Designing a minibinder against a Rotaria socialis M13 peptidase domain protein

The target is a peptidase M13 N-terminal domain-containing protein from Rotaria socialis, and the sequence used may be just one domain of it. The site is a mostly helical surface where hydrophobic side chains lie among charged ones. All structures and outcomes here come from computation, not experiment.

Target sequence: MFTSRLGALAVFGIRTRFDENDPTIKRLELYPAGLSMEVTDYGEDDPISTARRAAFQIYIIEIMKLLAKDAGITDINVEDRAFTVANDVFTIEKFLADSLRRNPTTNVPRTTNLQEISAQFFFEFDRLISHELDDPEAISVLTPIYLTNNMYFTDAFELVTDLEKYTYNCLS

Starting binder, 69 residues: GPKNMSLEEQGDFIVSDEDLKFLLKKIFFVLKLFFGKDDDDDDDELFEKMDKLYERIKERRKKFREKRK

Structure prediction before any mutation:
């Protein structure tokens, strides 16, 4: 598996929801999450969407400046790094937004388990979820869970995997 | 939008506290991929750094909102 925990947790959320057939039972749900703006803000040409995209990239640059200050970095490369990060983060979010436009979330989640989706997406969801829970022994890999928007997860995990492969292949 | 909006005002308008957590994860992911070293911090150390940054940004948002009262 090439997808890191950091990349994976950037593109989906974990929550509980009540079982459809028994409202006294809560199940884990993995769902699309991580967009900073509305799905349409990433690609529409209207003045409001255009202004939001610009402000979003400026915000990332300002976060990068804060991070550099906290680290004591005064290097002249800080601005170039900030622009690179802003462009790449926007590209990631736009890709995810485009996936959601192609594959709108329905009100019927997929019922599955951690073992099945770990095999499907080539990622150790069992280890990730165990790390995120207060009581990691409360759920087994065969316990039923919800996965909302299967195609989003396919697109999102392909993206983060491809990014890791691209960077690995480009290192000299 | 007004050209006099501060970073905190722009961030409050665009990115909620919850969405900020995901945004910081993407920022740190890109940093690790393009500017990190293979013998660098494990993911737990990166998450600790992210949590500290997240709390600092939230505190700045809180102070800004109090000033606007």
């Amino acid at each position: 598996m090439f997808t890191s925990r950091l990349g994976a947790l950037a593109v989906f959320g974990i929550r509980t929801r009540f079982d459809e057939n028994d409202p006294t039972i809560k199940r884990l749900e993995l769902y699309p999450a991580g967009l900073s703006m509305e799905v349409t803000d990433y690609g529409e040409d209207d003045p409001i969407s255009t202004a939001r995209r610009a402000a979003f990239q400026i915000y990332i640059i300002e976060i990068m400046k804060l991070l550099a200050k906290d680290a004591g970095i005064t290097d002249i490369n800080v601005e170039d790094r900030a622009f690179t990060v802003a462009n790449d983060v926007f590209t990631i979010e736009k890709f995810l937004a485009d996936s959601l436009r192609r594959n709108p979330t329905t009100n019927v989640p997929r019922t599955t388990n951690l073992q099945e989706i770990s095999a499907q997406f080539f990622f150790e969801f069992d280890r990730l979820i165990s790390h995120e829970l207060d009581d990691p022994e409360a759920i087994s890999v065969l316990t039923p869970i919800y996965l909302t928007n299967n195609m989003y997860f396919t697109d999102a995990f392909e993206l983060v995997t491809d990014l890791e492969k691209y960077t690995y292949n480009c290192l000299s | 939008g007004p050209k006099n909006m501060s970073l905190e005002e722009q961030g409050d308008f665009i990115v909620s506290d919850e969405d900020l957590k995901f945004l910081l994860k993407k920022i740190f992911f890109v940093l690790k991929l393009f500017f990190g070293k293979d013998d660098d911090d494990d993911d737990d150390e990166l998450f600790e750094k992210m949590d500290k940054l997240y709390e600092r940004i939230k505190e700045r948002r809180k102070k800004f909102r109090e000033k606007r009262k």

The binder has three helices, and the second lies against target Tyr59, Ile63, Val85 and Leu163. Each round makes several swaps in the binder and is compared with the baseline, the best design so far.

Round 1. With isoleucine in place of Leu20, arginine in place of Lys25 and alanine in place of Val30, the design ranks lower. Arg25 keeps the old packing and adds a hydrogen bond to the target's Leu9 backbone. However, Ile20 only grazes target Tyr59, and Ala30 largely gives up target Val85 and Asp88. Lost packing probably outweighs the new bond.

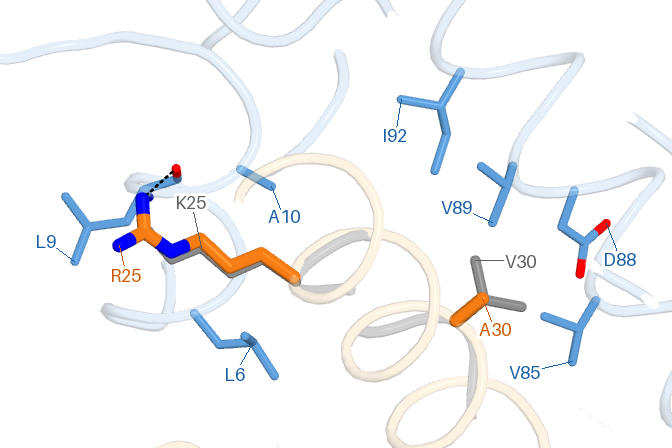
Arginine in place of Lys25 and alanine in place of Val30 near target Leu9, Val85 and Asp88, with old side chains gray, new ones orange and target residues blue. In every panel, a dashed line is a polar contact in that particular model; the text goes by what most predictions agree on, which may be fewer bonds.

Round 2. Glutamate in place of Leu20, proline in place of Lys25, phenylalanine in place of Val30 and tyrosine in place of Phe35 make the modelled interface deteriorate sharply. No reliable binding arrangement emerges, so contacts cannot explain it. A proline within helix 2 is a natural suspect, as is charge at a formerly hydrophobic contact.

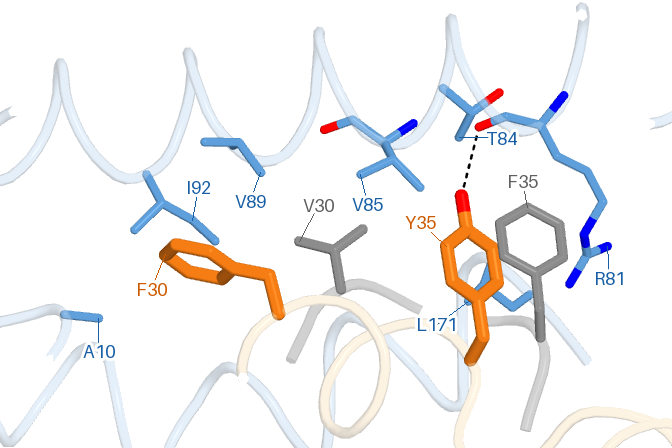
Phenylalanine in place of Val30 and tyrosine in place of Phe35, with target Arg81, Thr84 and Val85.

Round 3. Given tyrosine in place of Leu20, arginine in place of Leu33 and aspartate in place of Arg56, the binder ranks far lower. Tyr20 loses target Tyr59, and Asp56 loses target Leu66 and Asp70. Arg33 forms a salt bridge with target Glu164 but abandons Leu163 and Thr167, seemingly a poor trade for leucine's packing.

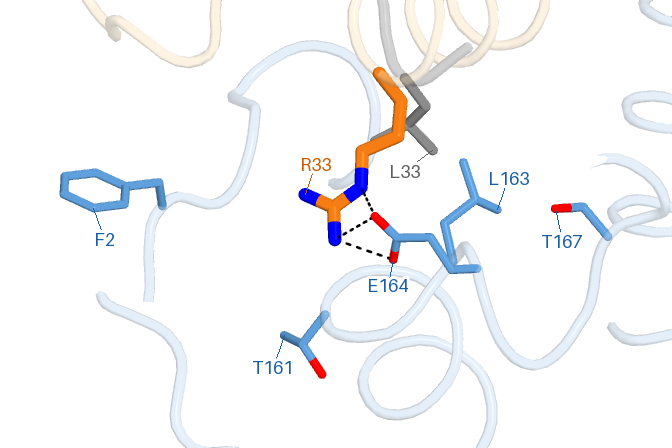
Arginine in place of Leu33, with target Leu163, Glu164 and Thr167.

Round 4. With tryptophan in place of Val15, valine in place of Lys25 and leucine in place of Ile27, the modelled interaction gets much weaker. The binder cannot be placed with confidence, leaving the cause open. Ile27 had fitted against target Ile60, Ile63 and Val85, where shape may matter, and tryptophan may be too bulky beside target Tyr59.

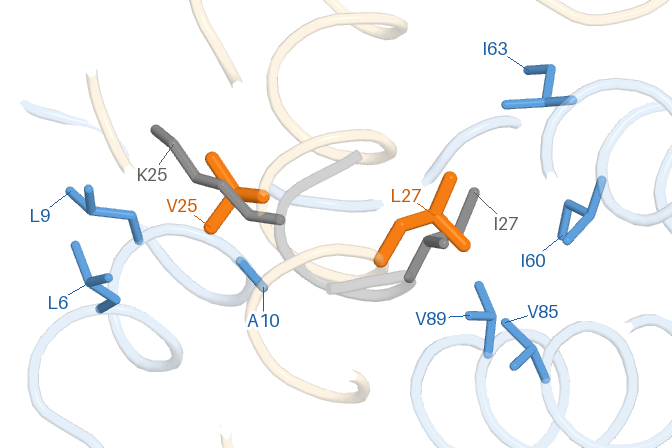
Leucine in place of Ile27 and valine in place of Lys25, with target Leu9, Ile60, Ile63 and Val85.

Round 5. The modelled interface deteriorates with alanine in place of Val30, glutamate in place of Lys32, and lysine in place of both Arg60 and Arg61. Lys60 gains packing on target Leu66 and Glu32 stays peripheral, but Lys61 loses the hydrogen bond to target Tyr59. Ala30 again hardly reaches target Val85, suggesting that a methyl group underfills this spot.

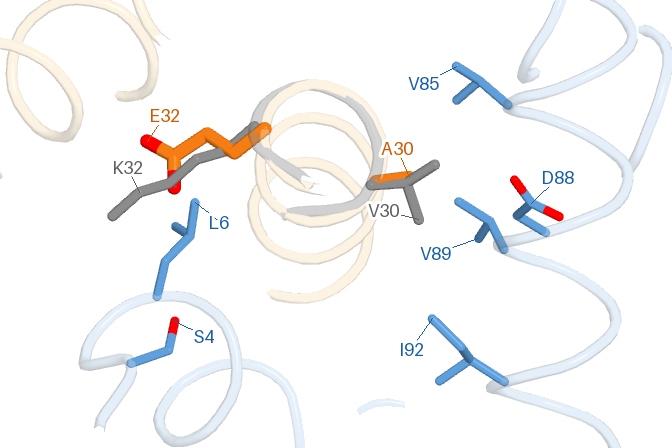
Alanine in place of Val30 and glutamate in place of Lys32, with target Leu6, Val85 and Asp88.

Round 6. Tyrosine in place of Phe13, asparagine in place of Asp44 and lysine in place of Arg56 leave the ranking about level. Lys56 preserves the salt bridge to target Asp70, while Asn44 trades the one to target Arg5 for a hydrogen bond. Tyr13 lets go of target Arg52 at little apparent cost. The starting design remains the baseline.

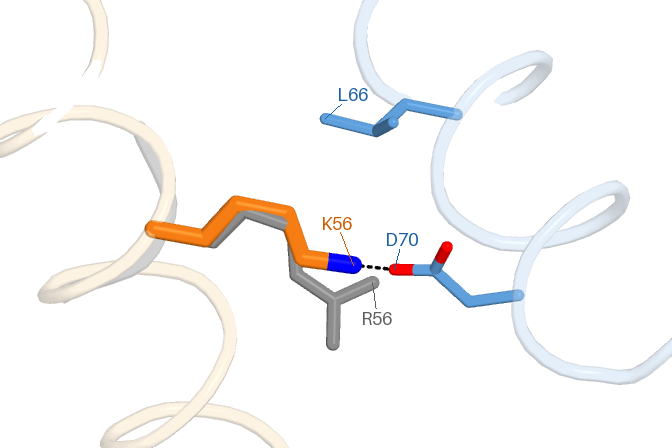
Lysine in place of Arg56, with target Leu66 and Asp70.

Round 7. With serine in place of Ile14, tryptophan in place of Phe35 and isoleucine in place of Arg61, the modelled interaction gets weaker. Small, polar Ser14 forfeits the packing on target Met37, Ala55 and Phe56, plausibly the main loss, although binder Phe13 picks up those contacts. Trp35 exchanges target Thr84 for Val85, and Ile61 cannot hydrogen-bond to target Tyr59.

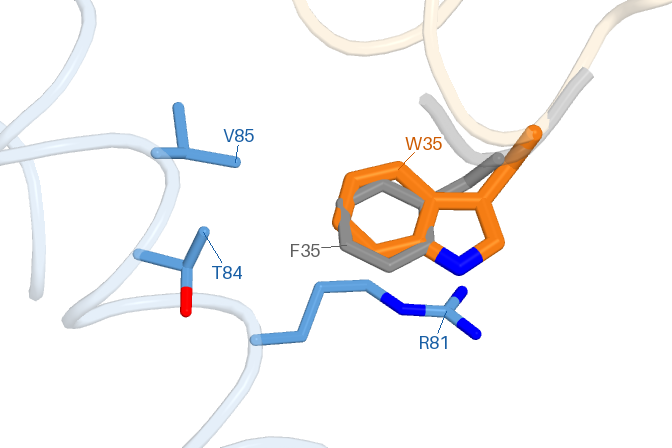
Tryptophan in place of Phe35, with target Arg81, Thr84 and Val85.

Round 8. A design with tyrosine in place of Phe22, methionine in place of Leu31 and leucine in place of Arg61 ranks lower. Tyr22 adds a hydrogen bond to the target's Phe12 backbone but loses Gly13. Met31 shifts from target Val85 to Leu67, and Leu61 scarcely meets target Tyr59. These contacts point to no single cause.

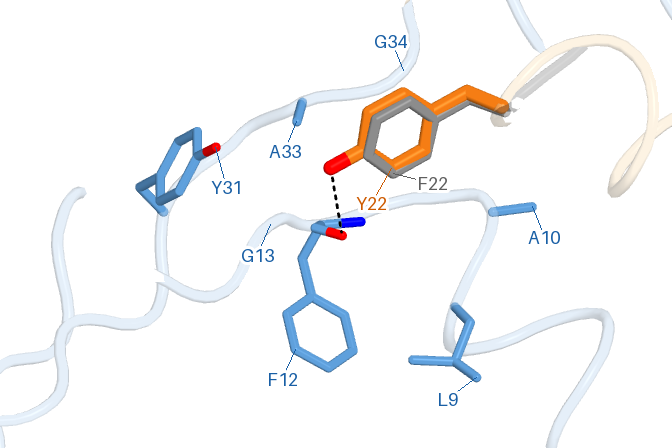
Tyrosine in place of Phe22, with target Ala10, Phe12, Gly13 and Gly34.

Round 9. The modelled interface is essentially unchanged with arginine in place of Lys26, leucine in place of Phe34 and alanine in place of Leu53. Arg26 retains the salt bridge to target Glu93 and the hydrogen bonds to the target's Ala10 and Gly34 backbone, so either long cation seems to serve. Leu34 stays marginal, and Ala53 keeps target Leu67 while losing Leu66.

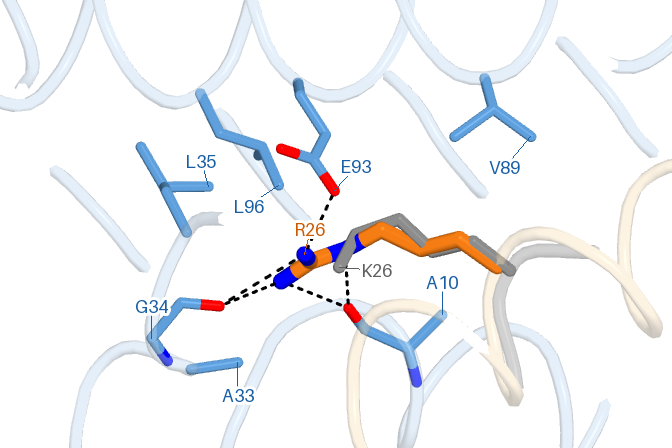
Arginine in place of Lys26, with target Ala10, Gly34 and Glu93.

Round 10. With tyrosine in place of both Phe29 and Phe35, and asparagine in place of Lys32, the design ranks about the same. Tyr29 hydrogen-bonds to target Glu164 but loses Val160 and Leu163, while Tyr35 bonds to target Asp88 and leaves Arg81. Polar gains may offset packing losses. Asn32 makes no lasting contact.

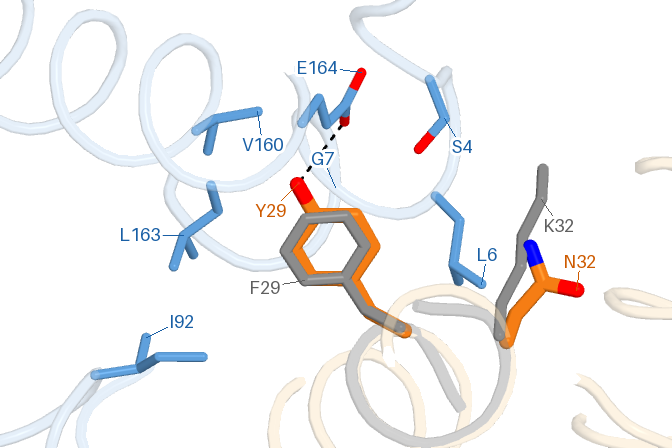
Tyrosine in place of Phe29 and asparagine in place of Lys32, with target Leu6, Leu163 and Glu164.

Round 11. Leucine in place of Gln10, glycine in place of Phe22 and asparagine in place of Lys25 leave the modelled interaction about as strong. Gly22 surrenders the ring's packing around target Phe12, and Asn25 hydrogen-bonds to the target's Leu6 backbone. Leu10 settles against target Ala55, Ile58 and Tyr59, where glutamine had little contact, and may compensate for the missing ring.

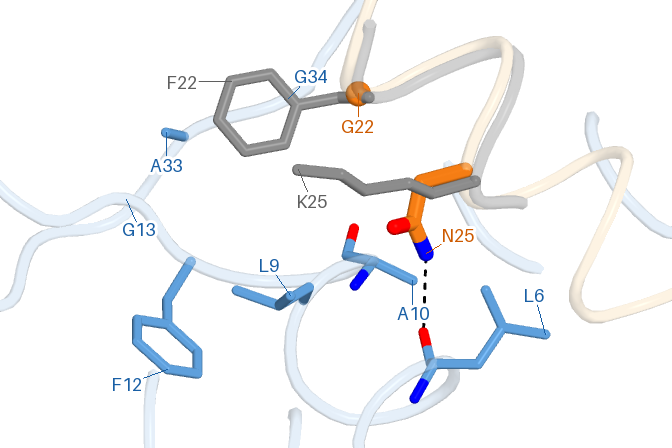
Glycine in place of Phe22 and asparagine in place of Lys25, with target Leu6, Ala10 and Phe12.

Round 12. The ranking holds roughly steady with isoleucine in place of Gln10, tyrosine in place of Phe35 and glutamine in place of Arg60. Ile10 gains target Ala55 and Tyr59, Tyr35 keeps only target Arg81, and Gln60 stays clear. Binder Arg61 loses its bond to target Tyr59, as in the previous two level rounds, so that bond looks dispensable.

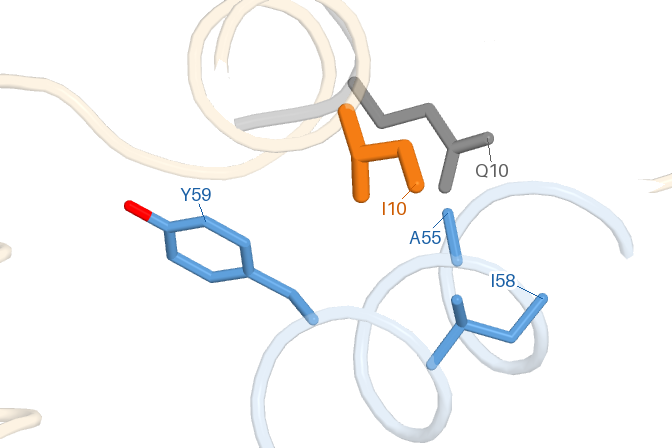
Isoleucine in place of Gln10, with target Ala55, Ile58 and Tyr59.

Round 13. With phenylalanine in place of Leu33, methionine in place of Leu46 and aspartate in place of Met50, the modelled interface deteriorates severely. The binder shifts, and its Ile14 leaves target Ala55 and Phe56. Phe33 loses target Thr167, and neither Met46 nor Asp50 holds target Leu6. A carboxylate probably suits that leucine poorly, though no swap is isolated.

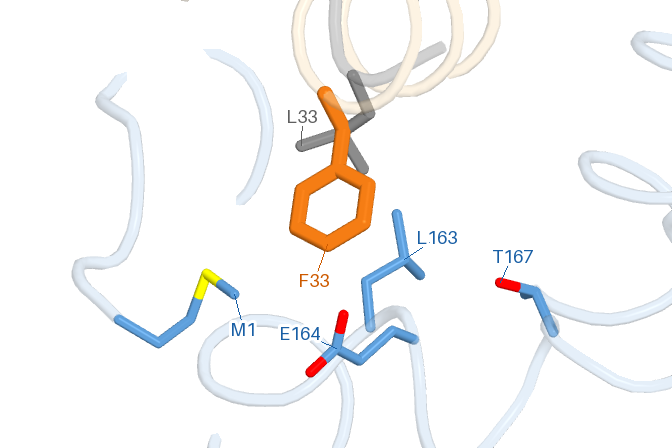
Phenylalanine in place of Leu33, with target Leu163, Glu164 and Thr167.

Round 14. With leucine in place of Gln10, arginine in place of Phe34 and glutamate in place of Arg56, the design ranks higher. Leu10 again covers target Ala55, Ile58 and Tyr59. Where phenylalanine hardly engaged, Arg34 forms a salt bridge with target Asp88, hydrogen-bonds to Asn169 and rests on Thr84 and Tyr168. These gains apparently outweigh Glu56 facing the like-charged target Asp70, though it keeps Leu66. All three swaps enter the baseline.

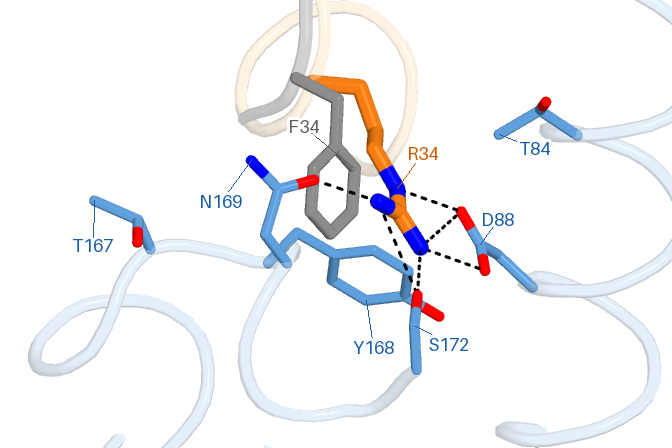
Arginine in place of Phe34, with target Thr84, Asp88, Tyr168 and Asn169.

Round 15. With glutamate in place of Lys3, valine in place of Ile14, asparagine in place of Asp19 and glutamate in place of Asp43, the modelled interaction gets stronger. Glu43, longer than aspartate, hydrogen-bonds to target Ser4 and the backbone of Arg5 and Leu6. Asn19 bonds to the target's Leu35 backbone. Val14 loses target Met37 and Arg52 but keeps Ala55 and Phe56, and Glu3 stays peripheral. The new hydrogen bonds are the likeliest explanation, and all four swaps are carried forward.

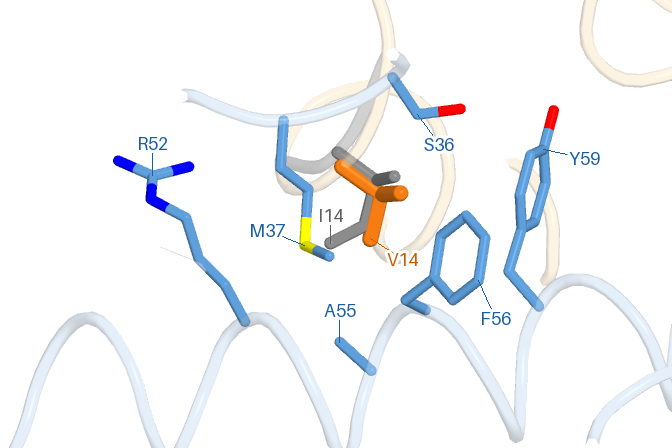
Valine in place of Ile14, with target Met37, Arg52, Ala55 and Phe56.

The best design combines the swaps of rounds 14 and 15, ranks higher than the start and has a confidently predicted interface.

Final binder: GPENMSLEELGDFVVSDENLKFLLKKIFFVLKLRFGKDDDDDEDELFEKMDKLYEEIKERRKKFREKRK

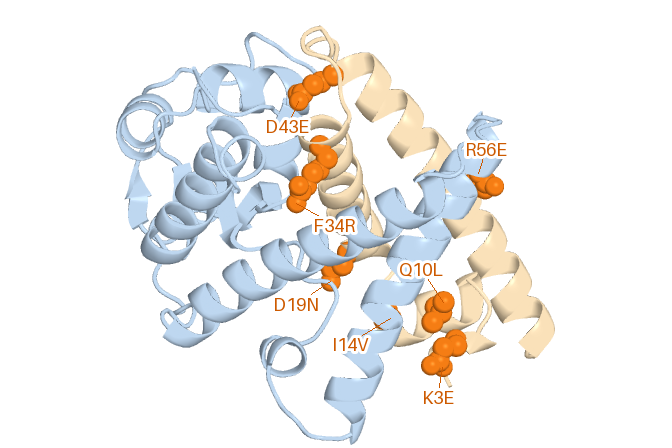
The final complex, with the target pale blue, the binder pale orange and side chains that differ from the start as orange spheres.

For this target, the predictions favor a hydrophobic face on helix 2, with binder Leu20, Leu23, Ile27, Val30 and Leu31 covering the surface from target Tyr59 to Val85, and Phe29 and Leu33 against target Leu163. They also favor aliphatic side chains at binder positions 10 and 14, beside target Ala55. Around this packing, the preferred polar groups are lysine or arginine at binder position 26 for target Glu93, arginine at 34 for target Asp88, and asparagine at 19 and glutamate at 43 for the target's backbone.

The predictions argue against alanine at binder position 30, serine at 14, aspartate at 50, proline within helix 2, and replacing Leu20 or Leu33. Since swaps always came in groups, each of these preferences remains an inference.